Variants of a nanobody against a YqcC-like protein

The starting design is a 120-residue nanobody that sits with all three of its CDR loops against a YqcC-like domain-containing protein from Pseudomonadaceae. All the structures and binding changes here are computed, not measured at the bench.

Target sequence: MSGSAALAAALQDLEGELRRWGLWSLESPSAEQLASQLPFCADTLAFEQWLQWVFIPQVEQLLATGAPLPGPCALRPMGEQAFVHLGRRQVDLLAVLARIDRHASTLVD

Starting design: QWQLVESGGGLVQAGGSLRLSCTASGFFLGAYYVGWYRQTAGNEREWVALILVRGTTKYADSVKGRFTISRDNAKNTVYLQMNSLKPEDTAVYYCTARLLLGGAGSIEYWGQGTPVTVSS

Computed backbone of the complex, before any changes:
Amino acid sequence: MSGSAALAAALQDLEGELRRWGLWSLESPSAEQLASQLPFCADTLAFEQWLQWVFIPQVEQLLATGAPLPGPCALRPMGEQAFVHLGRRQVDLLAVLARIDRHASTLVD
Amino acid sequence: QWQLVESGGGLVQAGGSLRLSCTASGFFLGAYYVGWYRQTAGNEREWVALILVRGTTKYADSVKGRFTISRDNAKNTVYLQMNSLKPEDTAVYYCTARLLLGGAGSIEYWGQGTPVTVSS
């Protein structure tokens, strides 16, 4: 499986895990929240909101066009902090984030 | 050699309409969330409208109901349709495209701006 195909599959699994644990929202963030100057919109968005509304859609489009990723991912460490409240439920979610980090590293420009 | 170029600005009478275009070259605009901002002399840039990758749109209260942002990925272009224009809409309008993949993966492009003058 190519790095691009592996990443696309991991993004689908990420959406599945976010939905499974009630972390997938119906209402989009505000434009003010999305205008954050901090990485991951850390001052305005929960990590799962950033994954849903920013990361997944943007990476899917980059993969669809064959564009390289502009930089490495470090999602697993972010998830370890953001999802500590899930206890054991976080295990599959963190594993998917690690898969994304691994496959994304092969696609960086 | 990436570019983001605004066009469609000009002089219009109050109550009139204009359609601004924001066209990208060198990258696929559809992967970016795209915003329109405007700036009058001596003031900070004011956010106007935003369109997300999957098509969700947001507007500043001052333009809601009068302006419409839209995306045409086949033309690599985002539009701002401005109806019922008022003198206070006079500004230089900028589009911006953002890829917010975190850390070093964040990219922000700005156009050069297109001036809009609404006369009373």

Numbering is sequential along each chain, with no antibody scheme applied. The nanobody straddles the target's helical stretch from W50 to T65. In CDR1, F28 and A31 lie against target Q61, L62 and T65, while Y33 reaches target L34. CDR2 sets V53 and R54 on target P57, and its L50 and K58 join framework W47 around the target's own A31. In CDR3, L99, L100, L101 and I107 cover a largely hydrophobic surface that includes target V54, F55, V59 and P70. In the middle, target Q58 hydrogen bonds to the backbones of CDR1 and CDR3. Each trial makes an edit to the best design so far, the incumbent, and is judged against it.

Trial 1 is Y32V in CDR1, where the tyrosine only grazes target Q58. Following this edit, the target is predicted to be bound far worse than by the incumbent. The variant cannot be placed reliably on the target. So slight a contact does not explain the loss, though the ring may help shape the loop.

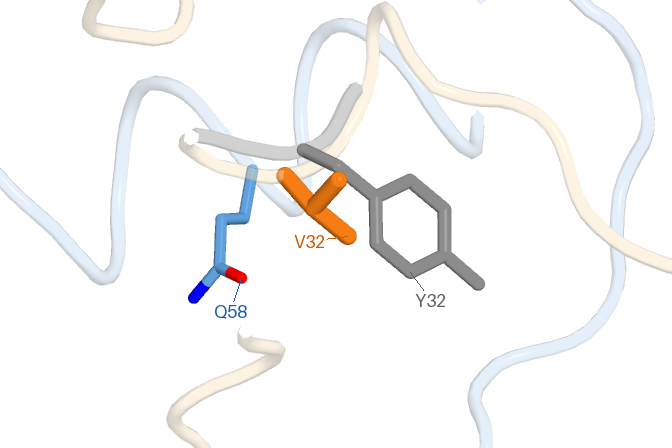
Y32V beside target Q58, with the old side chain gray, the new one orange and the target blue. Each close-up shows one of several predicted models, with close polar atoms joined by dashes; some don't hold up in repeat predictions, and the text doesn't count them.

Trial 2 is R98G in CDR3, at a residue whose backbone hydrogen bonds to target Q58. With R98G, the binder is expected to bind far less tightly, and no trustworthy pose emerges. Glycine could make the same backbone bond, so I suspect that the side chain matters, or that the loop becomes too flexible.

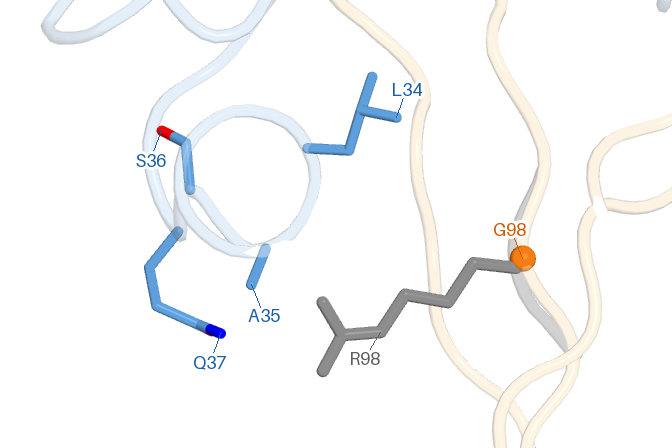
R98G, overlaid on the earlier design's pose, with target L34, A35, S36 and Q37.

Trial 3 is G102F, at a CDR3 glycine that brushes target F40 and W50. Grafting it onto the incumbent improves the predicted grip, and the edit is carried forward. The ring lies against target F55 and the stretch from L69 to C73, probably covering nonpolar surface that glycine leaves open. CDR2 adjusts too: L52 meets target W53 and R54 gains a salt bridge to target E15, while L50 leaves target L34.

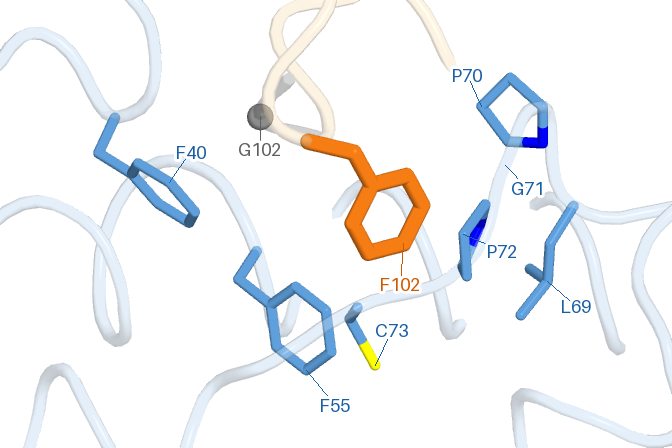
G102F with target F40, F55 and L69 through C73.

Trial 4 is R54N in CDR2. The arginine rests on target P57 and pairs with target E15 and E60. The result is likely a far poorer binder than the incumbent. Asparagine keeps the proline contact but makes neither salt bridge, which suggests that this acidic patch calls for a long, positively charged side chain.

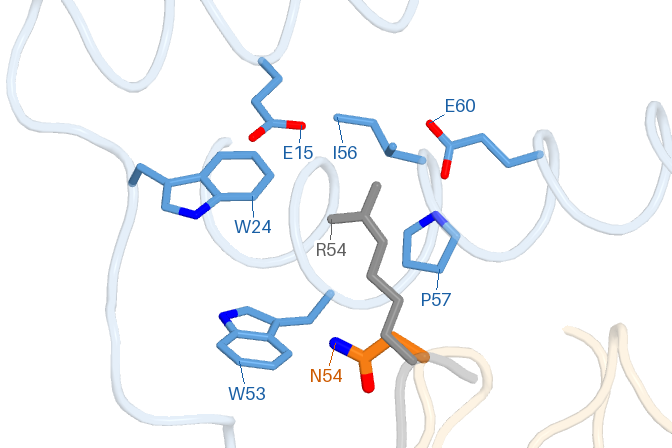
R54N with target E15, W24, W53, I56, P57 and E60.

Trial 5 is G105L, at a CDR3 glycine in glancing contact with target P39. Following the edit, predicted binding is reduced. The leucine finds no consistent partner on the target, so it may cost the loop some backbone freedom while burying nothing in return.

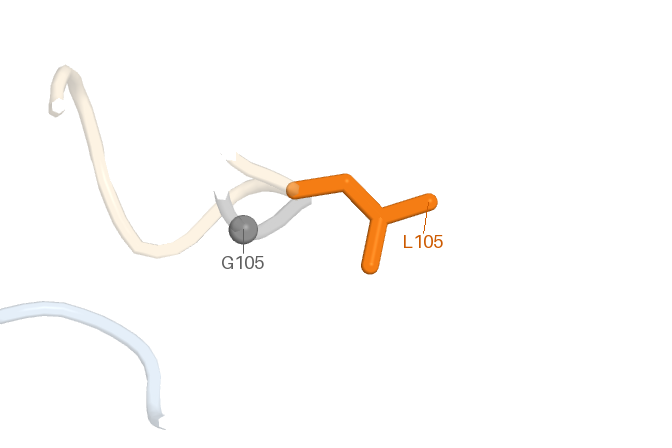
G105L, with no target residue near enough to be drawn.

Trial 6 is L99P in CDR3, where the leucine leans on target Q58. After this edit, the target is expected to be bound far worse than by the incumbent. Proline hardly reaches that glutamine, and binder Y33 trades its hydrogen bonds to the backbone of target W53 and V54 for one to target L34. Proline also restricts the backbone and lacks an amide hydrogen, probably an awkward fit between binder R98 and L100, which both use their backbones to hold the target.

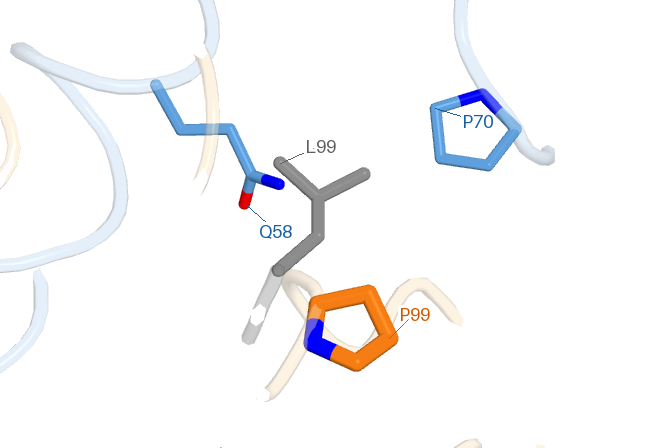
L99P with target Q58 and P70.

Trial 7 is R98T. In the present incumbent, the arginine lies on target A35 and hydrogen bonds to the backbone of target L34, A35 and S36, while its own backbone holds target Q58. With R98T, the binder is expected to bind much less tightly. Of those contacts, only the bond to Q58 survives. Threonine appears too short to reach the target's backbone carbonyls, a reading that also fits the glycine variant.

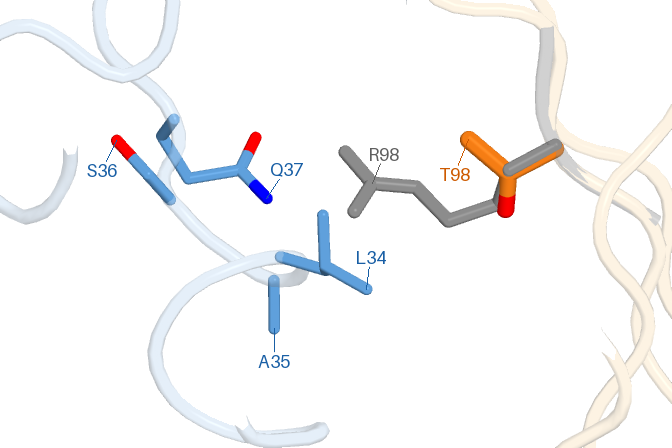
R98T with target L34, A35, S36 and Q37.

Trial 8 is R98K, which keeps a positive charge where the arginine meets target L34 to S36. Putting it into the incumbent loosens the modelled grip, though less severely than threonine does. Lysine still bonds to the backbone of target A35 and S36, but the bonds to target L34 and Q58 are gone. Length and charge seem to do part of the job, with arginine's broad guanidinium group better able to engage several carbonyls at once.

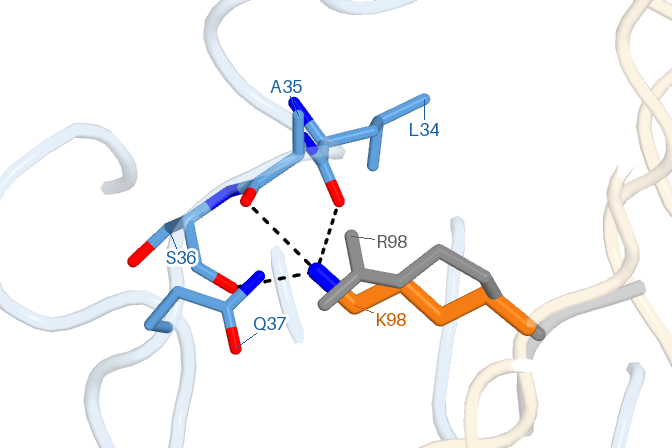
R98K with target L34, A35, S36 and Q37.

Trial 9 is L101K, at a CDR3 leucine nestled among target F55, Q58, V59 and P70. This is likely a poorer binder than the incumbent. Lysine retains only a light touch on target P70, and neighboring binder L100 loses its backbone hydrogen bond to target W50. The mostly nonpolar site presumably offers little compensation for taking a charge out of water.

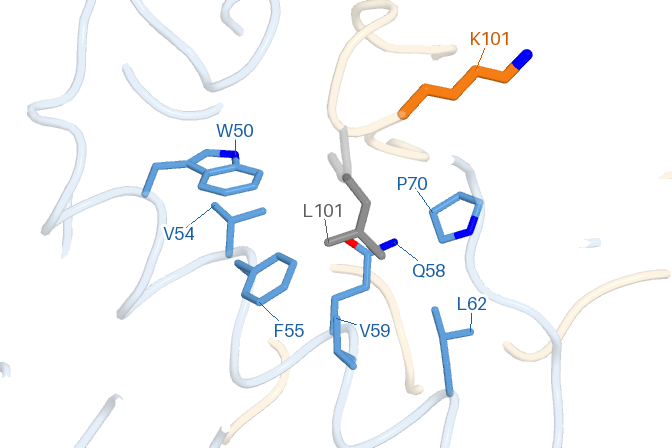
L101K with target W50, V54, F55, Q58, V59, L62 and P70.

Trial 10 is G30S in CDR1, where the glycine just reaches target Q61. Following the edit, computed binding is enhanced, and the incumbent becomes G30S/G102F. Serine sits against that glutamine and hydrogen bonds to it, while binder F28 gives up its own contact there. A small polar partner for the amide is the likely benefit, perhaps along with a steadier loop.

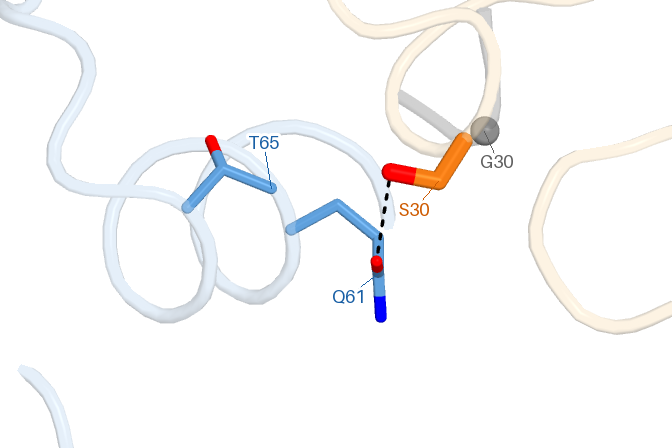
G30S with target Q61 and T65.

Trial 11 is Y33I in CDR1. The tyrosine contacts target L34 and V54 and hydrogen bonds to the backbone of target W53 and V54. Following Y33I, the target is predicted to be bound better, making G30S/Y33I/G102F the incumbent. Isoleucine merely skims target V54 and Q58, so the contacts do not explain the gain. A smaller nonpolar residue may let the surrounding loops settle more comfortably, but that is conjecture.

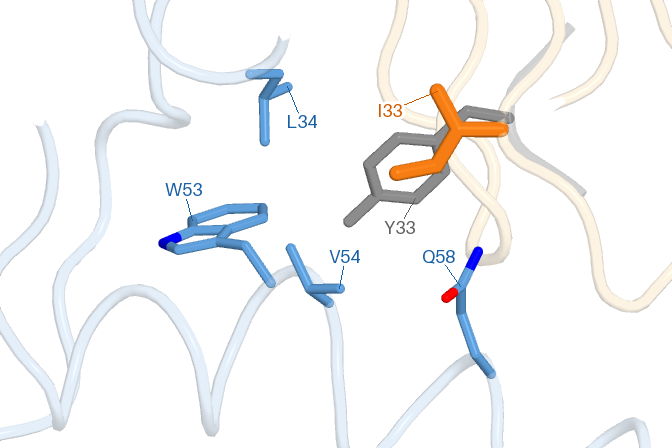
Y33I with target L34, W53, V54 and Q58.

Trial 12 is F102L. By now the CDR3 ring has only loose contacts, with target P39, F40, W50 and G71 to C73. With leucine, the binder is expected to bind about as tightly, and the incumbent keeps F102. The new side chain rests on target P70. This site seems to accept hydrophobic bulk without requiring an aromatic ring.

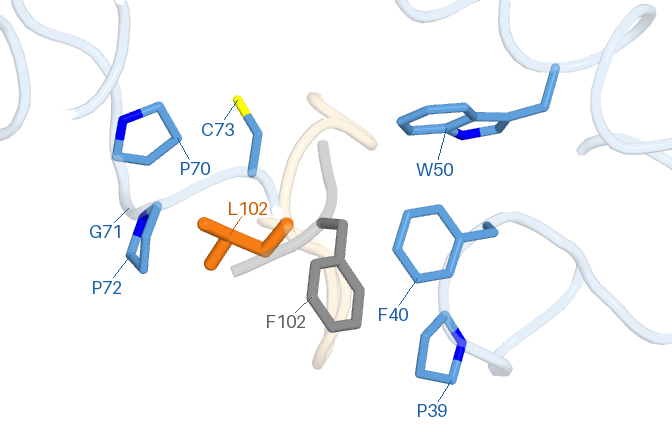
F102L with target P39, F40, W50 and P70 through C73.

Trial 13 is I33K, replacing the isoleucine that lightly contacts target V54 and Q58. Grafting it onto the incumbent greatly loosens the predicted grip. Lysine finds a hydrogen bond to the backbone of target L34, but binder A31 and R98 both lose their backbone bonds to target Q58, and binder L52 comes off target W53. A charge here probably disturbs the center of the interface by more than the new bond repays.

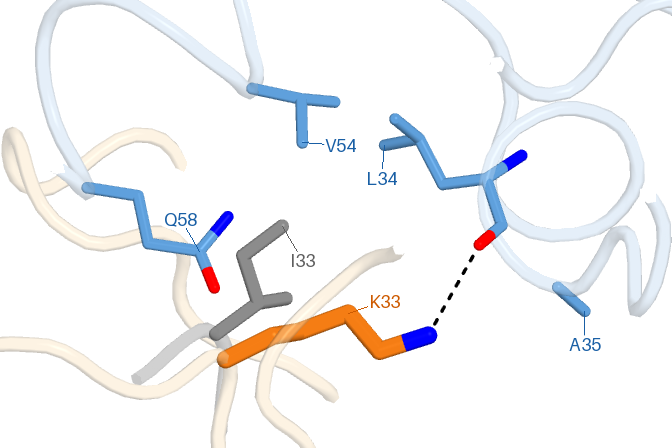
I33K with target L34, A35, V54 and Q58.

Trial 14 is F28Y in CDR1, where the ring lies on target T65. The variant is likely on par with the incumbent, so F28 stays. Tyrosine makes the same contact, and its hydroxyl apparently neither helps nor hinders at this edge of the site.

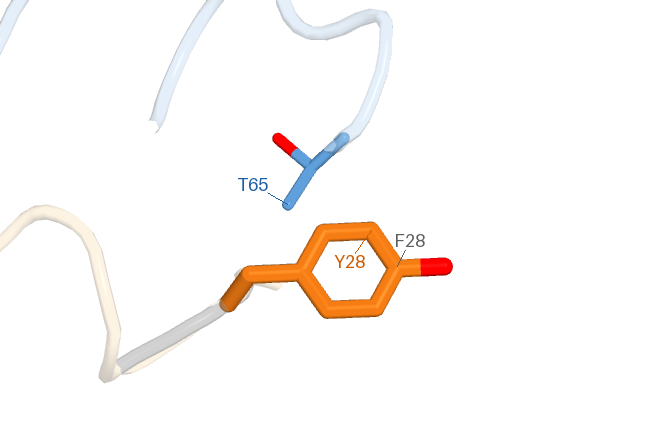
F28Y with target T65.

Trial 15 is V53L, at a CDR2 valine seated against target P57 and Q61. Following the edit, modelled binding is reduced. Leucine keeps the proline but shifts from target Q61 to Q58, while binder A31 loses its contact with target Q61 and binder L99 with target P70. The longer side chain may crowd a spot that valine already fills.

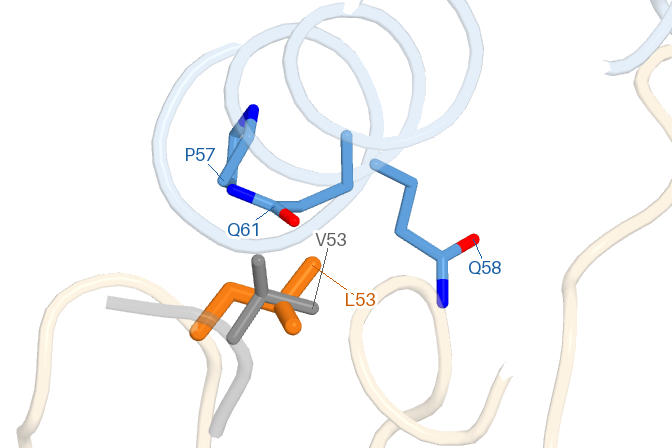
V53L with target P57, Q58 and Q61.

Trial 16 is L52S in CDR2, where the leucine sits against target W53. After this edit, the target is predicted to be bound far worse than by the incumbent. Serine makes no lasting contact, and binder R54 loses its salt bridge to target E15. The leucine probably both covers the tryptophan and helps position the loop for that bridge.

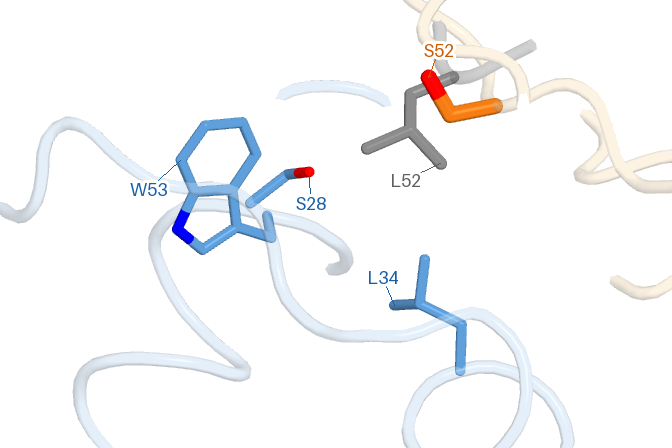
L52S with target S28, L34 and W53.

Trial 17 is S30T, at the CDR1 serine that hydrogen bonds to target Q61. With S30T, the binder is expected to bind about as tightly, and the serine is retained. Threonine preserves the bond and also lies against the glutamine, consistent with the hydroxyl being the useful feature.

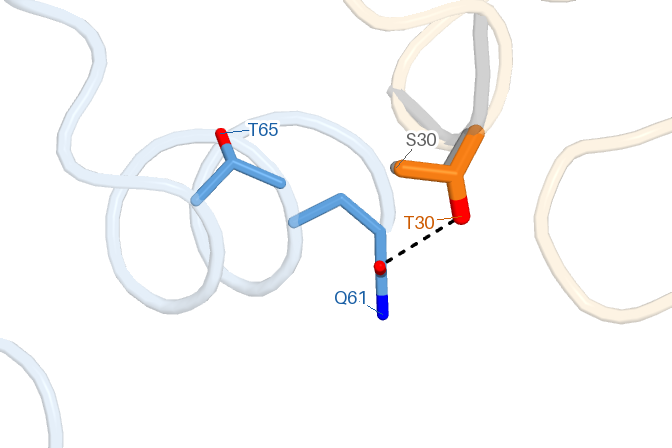
S30T with target Q61 and T65.

The best design overall is G30S/Y33I/G102F. It is predicted to bind far better than the start, and its interface is modelled with confidence.

Final design: QWQLVESGGGLVQAGGSLRLSCTASGFFLSAYIVGWYRQTAGNEREWVALILVRGTTKYADSVKGRFTISRDNAKNTVYLQMNSLKPEDTAVYYCTARLLLFGAGSIEYWGQGTPVTVSS

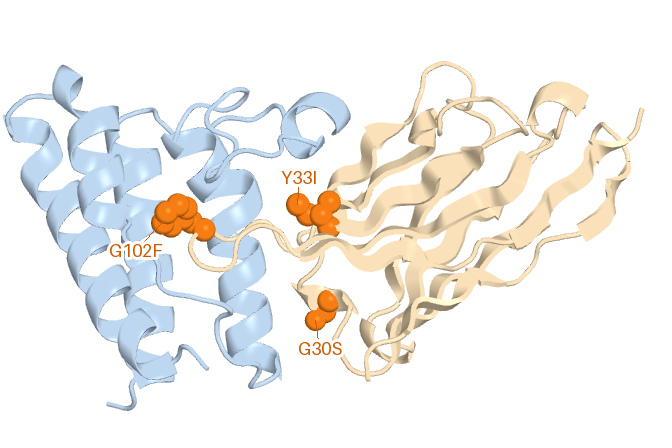
The whole final complex, with the target pale blue, the binder pale orange and the side chains changed by G30S/Y33I/G102F as orange spheres.

The predictions favor a binder that surrounds target Q58 with backbone hydrogen bonds from A31, R98 and L100, and lays the CDR3 leucines at 99 to 101 over the adjoining hydrophobic surface. Arginine is preferred at binder position 54, to pair with target E15 and E60, and at 98, to reach the target backbone around L34. CDR2 does best with leucine at 52 against target W53 and a compact valine at 53 against target P57 and Q61. Elsewhere on the binder, the favored choices are serine or threonine at 30, tyrosine at 32, isoleucine at 33 and phenylalanine or leucine at 102, with phenylalanine and tyrosine serving about equally at 28. The predictions argue against lysine at binder positions 33 and 101, proline at 99, leucine at 53 or 105, and shortening the side chains at 32, 52, 54 or 98.